# Reading substitutions in a minibinder for a DUF695 protein

The starting design is a 63-residue minibinder set against the strands and loops of its target, a DUF695 domain-containing protein from Cytophagales.

Starting design: EVLKLIMDFTGMTDEEVMELLKASFQKALAKAKSPEEKRLAKVVFRFRLAYYKDPGFLDQFMN

Target: MNEKPYPFTLSRTEYRYEFVSVSLEKEVRKIVLLSQTDAINIFNLALLDVLEDGETSDISETRNDDLKTVLATVIQIINTFLTTKPNCLIAFKGSDQRRQRLYRIVISRELSEIRKKFDVFGGIGNTIHLFESNKQFDYYLIQKL

Backbone model:
Amino acid sequence: MNEKPYPFTLSRTEYRYEFVSVSLEKEVRKIVLLSQTDAINIFNLALLDVLEDGETSDISETRNDDLKTVLATVIQIINTFLTTKPNCLIAFKGSDQRRQRLYRIVISRELSEIRKKFDVFGGIGNTIHLFESNKQFDYYLIQKL
Amino acid sequence: EVLKLIMDFTGMTDEEVMELLKASFQKALAKAKSPEEKRLAKVVFRFRLAYYKDPGFLDQFMN
């Protein structure tokens, strides 16, 4: 081969799930975005609101009457994804400390049911631990059993 | 005092890092008391290796 090749890159894969959450005050279009990371078979999950101008936001107010339904929907999406990609690991975190705490509370409440199908871990820096209801983590990890 | 919660690879060669990660993985497997703990050990190894190759890896968890 006598030619210098053009440089190339590998594009990351994204999977996009959409739903509408309905609260007492309004409907909010939600996106669950599963993005391939540089690590093989590790995906990032982001939960986004679609604003009226078409922009997305990871910062939004959550109503108590809607929060459980939104998070149940996200868990169901995770199950759908991992059923088709059982060797993948999903990483996610809250956009702020309030969301991070809310995610810990929901995982803790549903932990026995979640653990029937999944491993749940908590990350601190580059170290991963078993999930514990009374421990703070920087991010969460889920994989299919 | 805040405990160190991040494994630090500063100043280490690739070979030193791989020996550290392999040793940590083998120790975790030897101490694992359940299939869950064995699966955790594998995830820890995968995550630390990914972090070593690209410290910005953790920033890929953007919301």

The binder's second helix lays L40, V43, V44 and F47 across a largely hydrophobic surface that includes target F121 and I128. On the same helix, E36 and R39 form salt bridges with target R115 and D119, respectively. The binder's N-terminal loop runs beside target G125 to T127, while its third helix brings F57, Q60 and F61 to the region around target T37 and Y139.

All structures and changes in binding described here come from computation, with no laboratory measurement. Each mutant carries one substitution in the binder and is compared with the template, the best design so far.

## 1. What does F to M at position 47 do?

Result: Predicted binding is about unchanged. In the second helix, F47 lies against target I42, L89, I128, Y139 and L141, whereas methionine keeps only L141. The ring's broad contact therefore seems dispensable, although the template keeps F47.

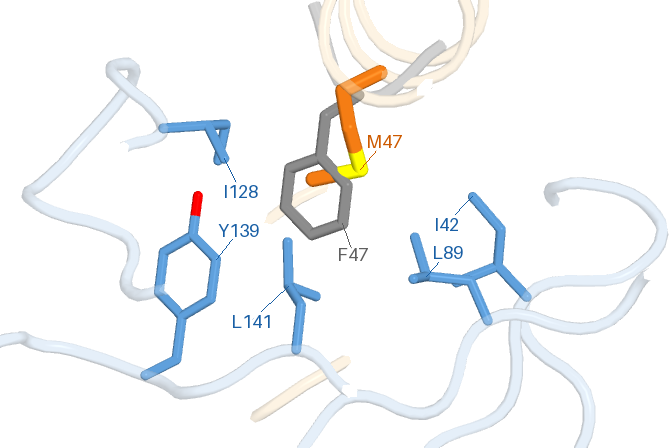
F to M at position 47, with the old side chain gray, the new one orange, and target I42, L89, I128, Y139 and L141 blue. Only one of the repeated predictions is pictured each time, with dashes for its possible hydrogen bonds; the description keeps to bonds found in a majority of the models.

## 2. How does R to S at position 39 fare?

Result: The mutant ranks worse. Serine hydrogen-bonds to target D119 and touches target F121, but cannot make arginine's salt bridge. Binder E36 also loses its bridge to target R115. A short, neutral side chain appears to be a poor replacement beside the acidic D119.

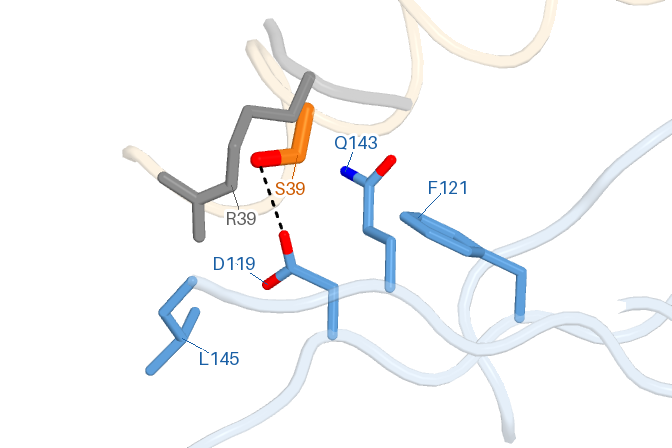
R to S at position 39, with target D119, F121, Q143 and L145.

## 3. What follows from N to A at position 63?

Result: The ranking hardly moves. The binder's terminal asparagine only grazes target K93, and alanine makes no lasting contact, so there was probably little to lose.

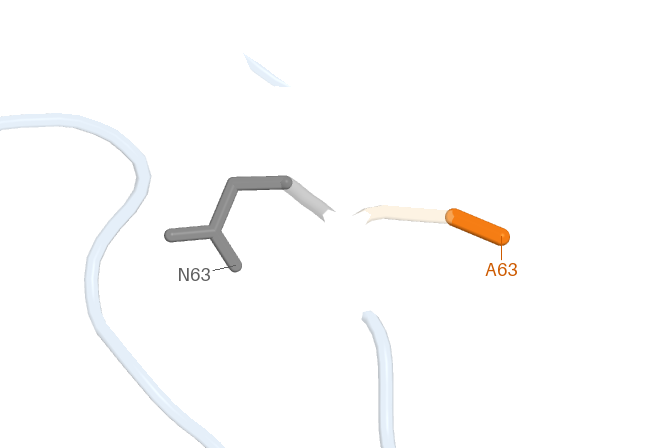
N to A at position 63, with the old binder laid onto the new pose.

## 4. How does R to T at position 39 compare?

Result: It scores far below the template. Threonine touches target D119 and F121 without pairing charges, and the bridge from binder E36 to target R115 disappears. New contacts along the binder's N-terminal loop apparently cannot make up for losing arginine.

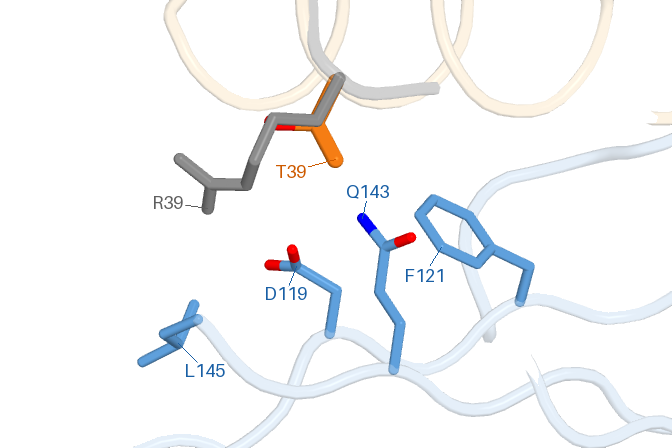
R to T at position 39, with target D119, F121, Q143 and L145.

## 5. What happens with E to M at position 1?

Result: Predicted binding is improved, and this mutant becomes the template. Glutamate had no steady partner, and methionine only brushes target I128, H129 and L130. The clearer changes are next door: binder V2 now rests on target T127 and H129, and binder L3 forms a backbone hydrogen bond with target I128. Exchanging a charge for a nonpolar side chain may help the loop settle along this target strand.

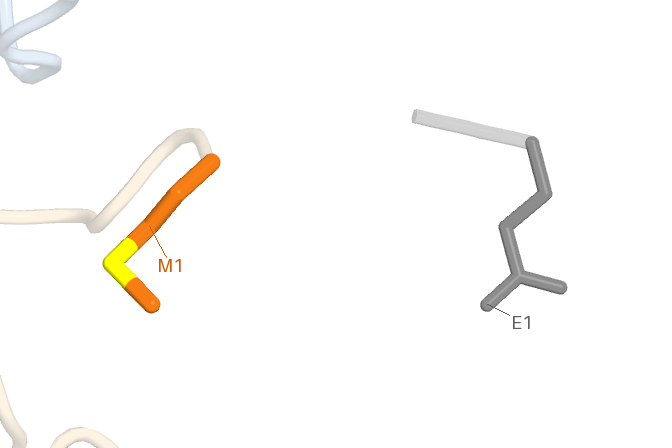
E to M at position 1, with the old binder laid onto the new pose.

## 6. What does L to F at position 3 do?

Result: The mutant ranks about level with the template. The hydrogen bond to target I128 runs between backbones and survives the larger side chain. The ring adds no contact, and binder V44 loses touch with target I128.

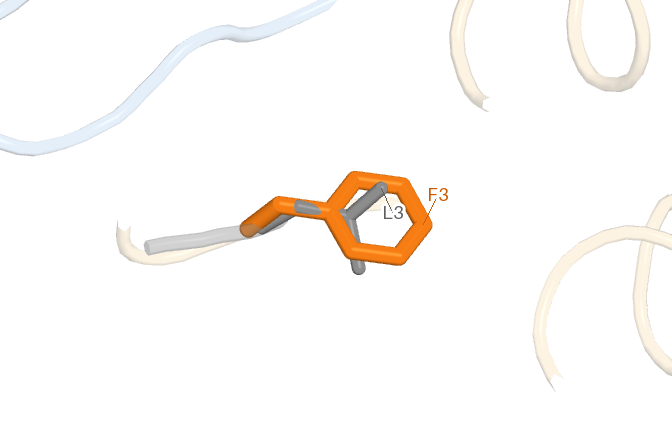
L to F at binder position 3.

## 7. How does K to L at position 4 fare?

Result: This substitution is expected to reduce affinity. Lysine only skims target N126 and T127, while leucine sits more closely against N126. The contacts do not explain the drop, though a nonpolar group may be ill suited to these polar neighbors.

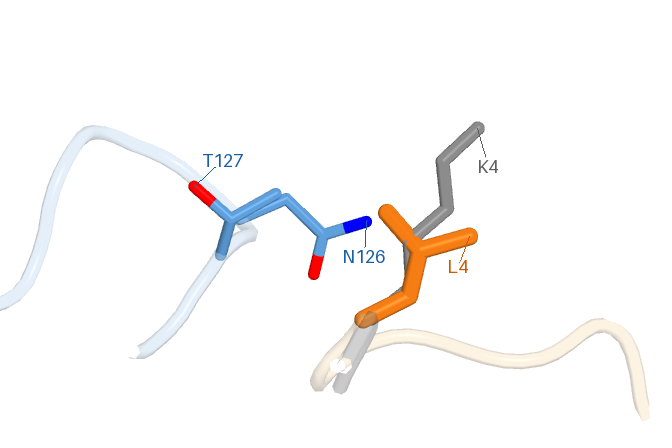
K to L at position 4, with target N126 and T127.

## 8. What follows from R to V at position 39?

Result: Predicted binding is sharply reduced. In this template, arginine pairs with target D119 and also reaches target L145. Valine touches target D119 and F121 but gives up both the salt bridge and L145, probably leaving the acid poorly partnered. Binder R46 also moves its hydrogen bond from target N41 to Q143.

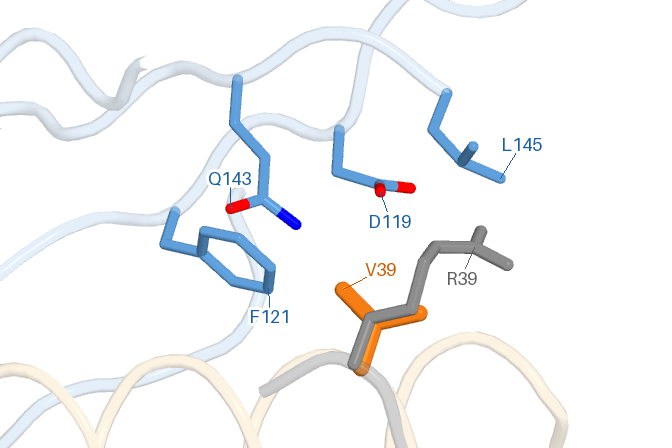
R to V at position 39, with target D119, F121, Q143 and L145.

## 9. How does R to K at position 39 compare?

Result: The mutant ranks far worse. Lysine preserves the salt bridge to target D119, yet misses target L145, and binder F47 loses contact with target I128. Positive charge alone thus seems insufficient. Arginine's reach and its flat guanidinium group, which can donate several hydrogen bonds, may be what all these replacements lack.

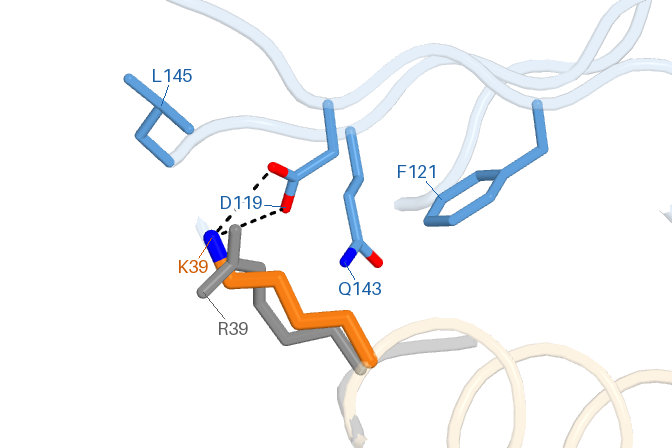
R to K at position 39, with target D119, F121, Q143 and L145.

## 10. What happens with D to K at position 54?

Result: Predicted binding is essentially unchanged. Binder D54, in a loop, sits near the similarly charged target D38. Lysine removes that pairing and rests against D38, but binder L5 and F47 each lose some target contact. Either these effects cancel or the repulsion may have been mild.

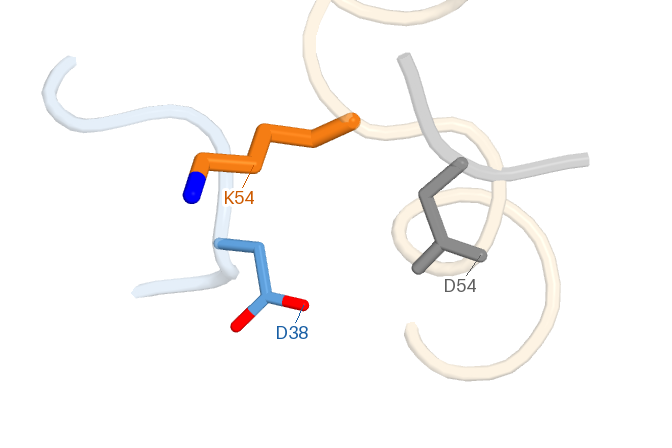
D to K at position 54, with target D38.

## 11. What does L to I at position 5 do?

Result: The mutant outperforms the template in silico and replaces it. Both residues hydrogen-bond through their backbone to target N126 and lie against target N126 and I128, so the contacts leave the gain unexplained. Isoleucine branches close to the backbone and may favor an extended shape at this spot.

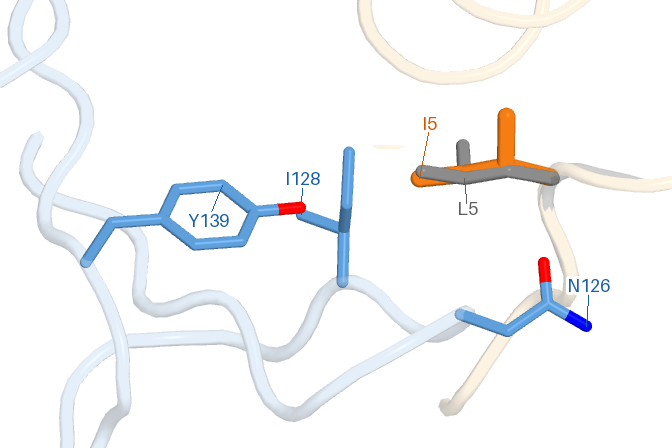
L to I at position 5, with target N126, I128 and Y139.

## 12. How does E to D at position 36 fare?

Result: It ranks about the same. The shorter aspartate still touches target L130, but loses both the salt bridge to target R115 and the closeness to the acidic target D119. A lost attraction and a lost repulsion may balance.

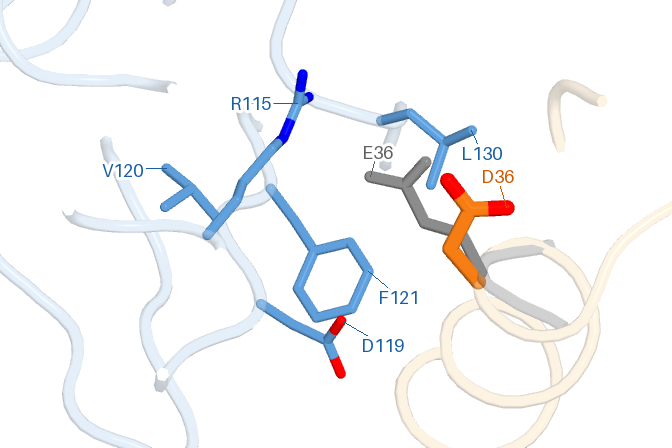
E to D at position 36, with target residues including R115, D119 and L130.

## 13. What follows from Q to E at position 60?

Result: Little change in affinity is expected. In the third helix, glutamine leans on target T37. Glutamate gives up that contact and puts a negative charge near target D38, an unfavorable pairing that this part of the site seems to tolerate.

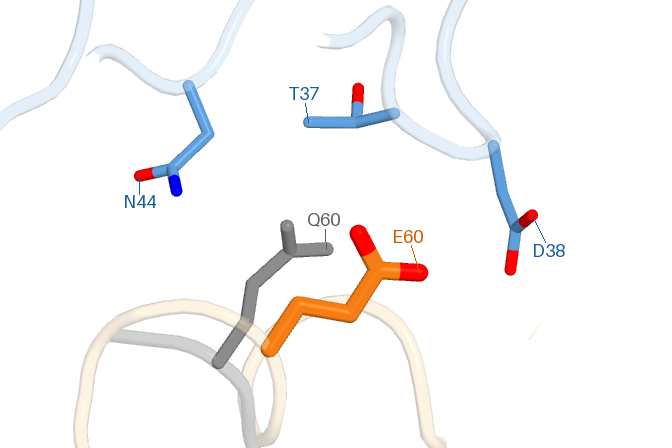
Q to E at position 60, with target T37, D38 and N44.

## 14. How does F to L at position 47 compare?

Result: The mutant scores above the template, and L47 is carried forward. Leucine holds on to target L89 and I128 while releasing I42 and L141, and binder E37 now meets target L130. Methionine, tried on an earlier template, kept neither L89 nor I128 and brought no gain. A compact fit against these residues may matter more than broad coverage.

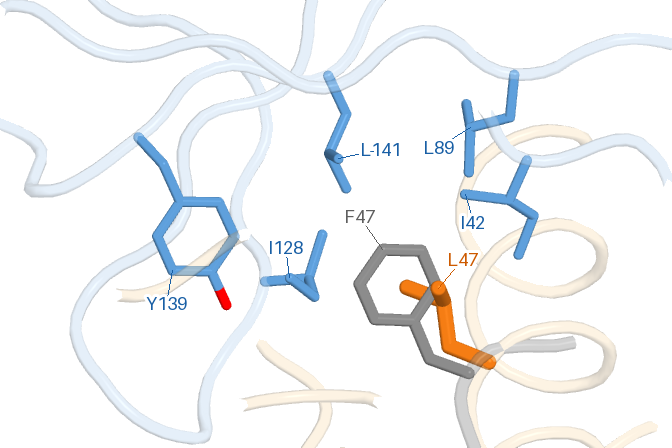
F to L at position 47, with target I42, L89, I128, Y139 and L141.

## 15. What happens with E to Q at position 37?

Result: Predicted binding holds steady. Glutamate rests against target L130, which glutamine barely reaches. Neither this contact nor the negative charge appears to contribute much.

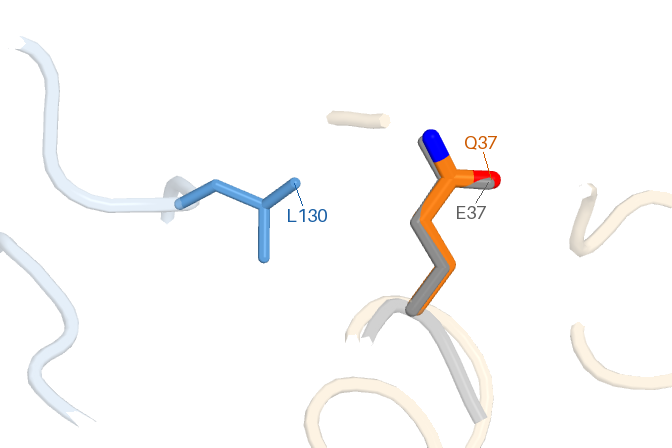
E to Q at position 37, with target L130.

## 16. What does E to K at position 36 do?

Result: The mutant scores on a par with the template. Lysine touches target R115 and L130, with the salt bridge gone and no like charge left beside target D119. Together with the aspartate mutant, this suggests that the bridge to R115 is optional.

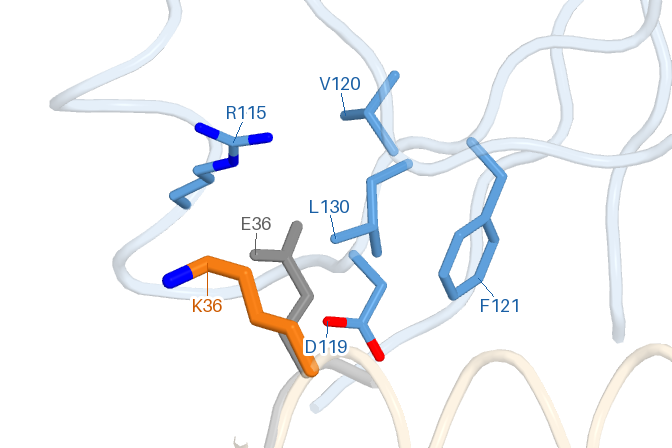
E to K at position 36, with target residues including R115, D119 and L130.

## 17. How does M to L at position 1 fare?

Result: The ranking is much the same. Both side chains make only glancing contact with target I128, H129 and L130, consistent with either nonpolar residue serving here.

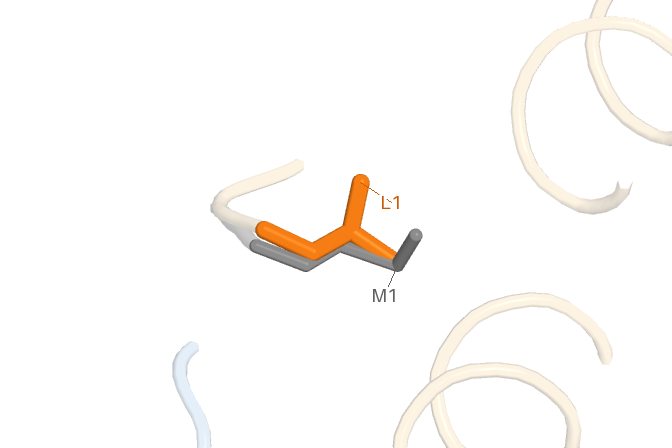
M to L at binder position 1.

## 18. What follows from V to S at position 2?

Result: Predicted affinity stays about where it was. The smaller, polar serine keeps valine's contact with target H129 and loses the one with target T127, which seems to count for little.

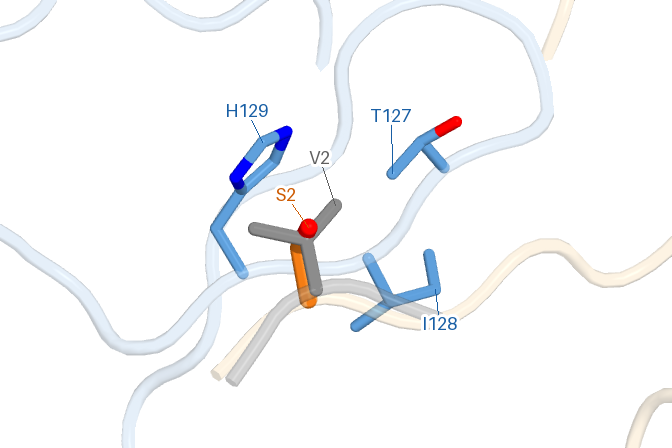
V to S at position 2, with target T127, I128 and H129.

## 19. How does L to V at position 3 compare?

Result: The mutant underperforms in silico. The backbone hydrogen bond to target I128 persists, so the contacts offer no explanation. Since phenylalanine was tolerated, valine's smaller size or its branching near the backbone may be responsible.

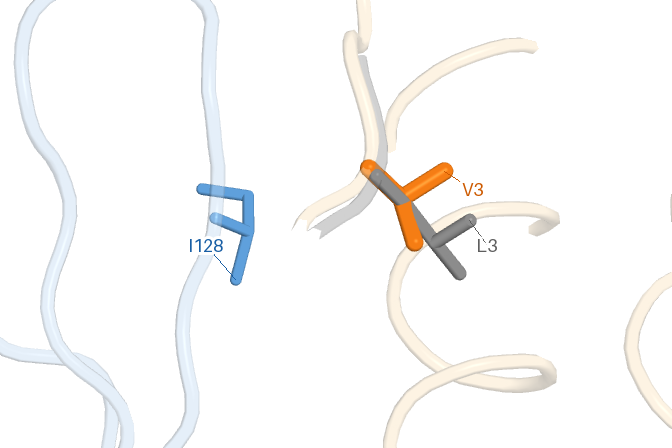
L to V at position 3, with target I128.

## The best design

The best design carries E to M at position 1, L to I at position 5 and F to L at position 47. It ranks far better than the start, and its interface is predicted with confidence.

Sequence: MVLKIIMDFTGMTDEEVMELLKASFQKALAKAKSPEEKRLAKVVFRLRLAYYKDPGFLDQFMN

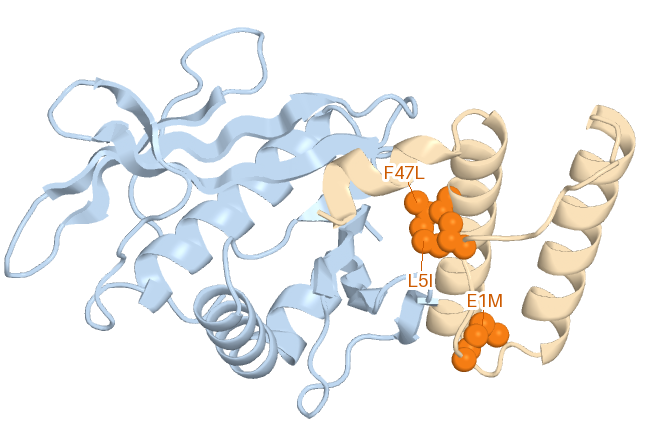
The whole final complex, with the target pale blue, the binder pale orange and the side chains that differ from the start as orange spheres.

## What this target wants

The predictions favor arginine at binder position 39, facing target D119, and a hydrophobic helix face of L40, V43, V44 and L47 over target L89, F121 and I128. At position 47, leucine is preferred to phenylalanine. Binder F57 and F61 add aromatic contacts, though they, like positions 40, 43 and 44, were not varied.

The predictions also favor an N-terminal loop joined by backbone hydrogen bonds to target N126 and I128, with methionine or leucine at position 1, leucine or phenylalanine at 3, and isoleucine at 5. Binder positions 2, 36, 37, 54, 60 and 63 tolerate the substitutions tried. The changes to avoid are valine at 3, leucine at 4 and, above all, replacing R39, even with lysine.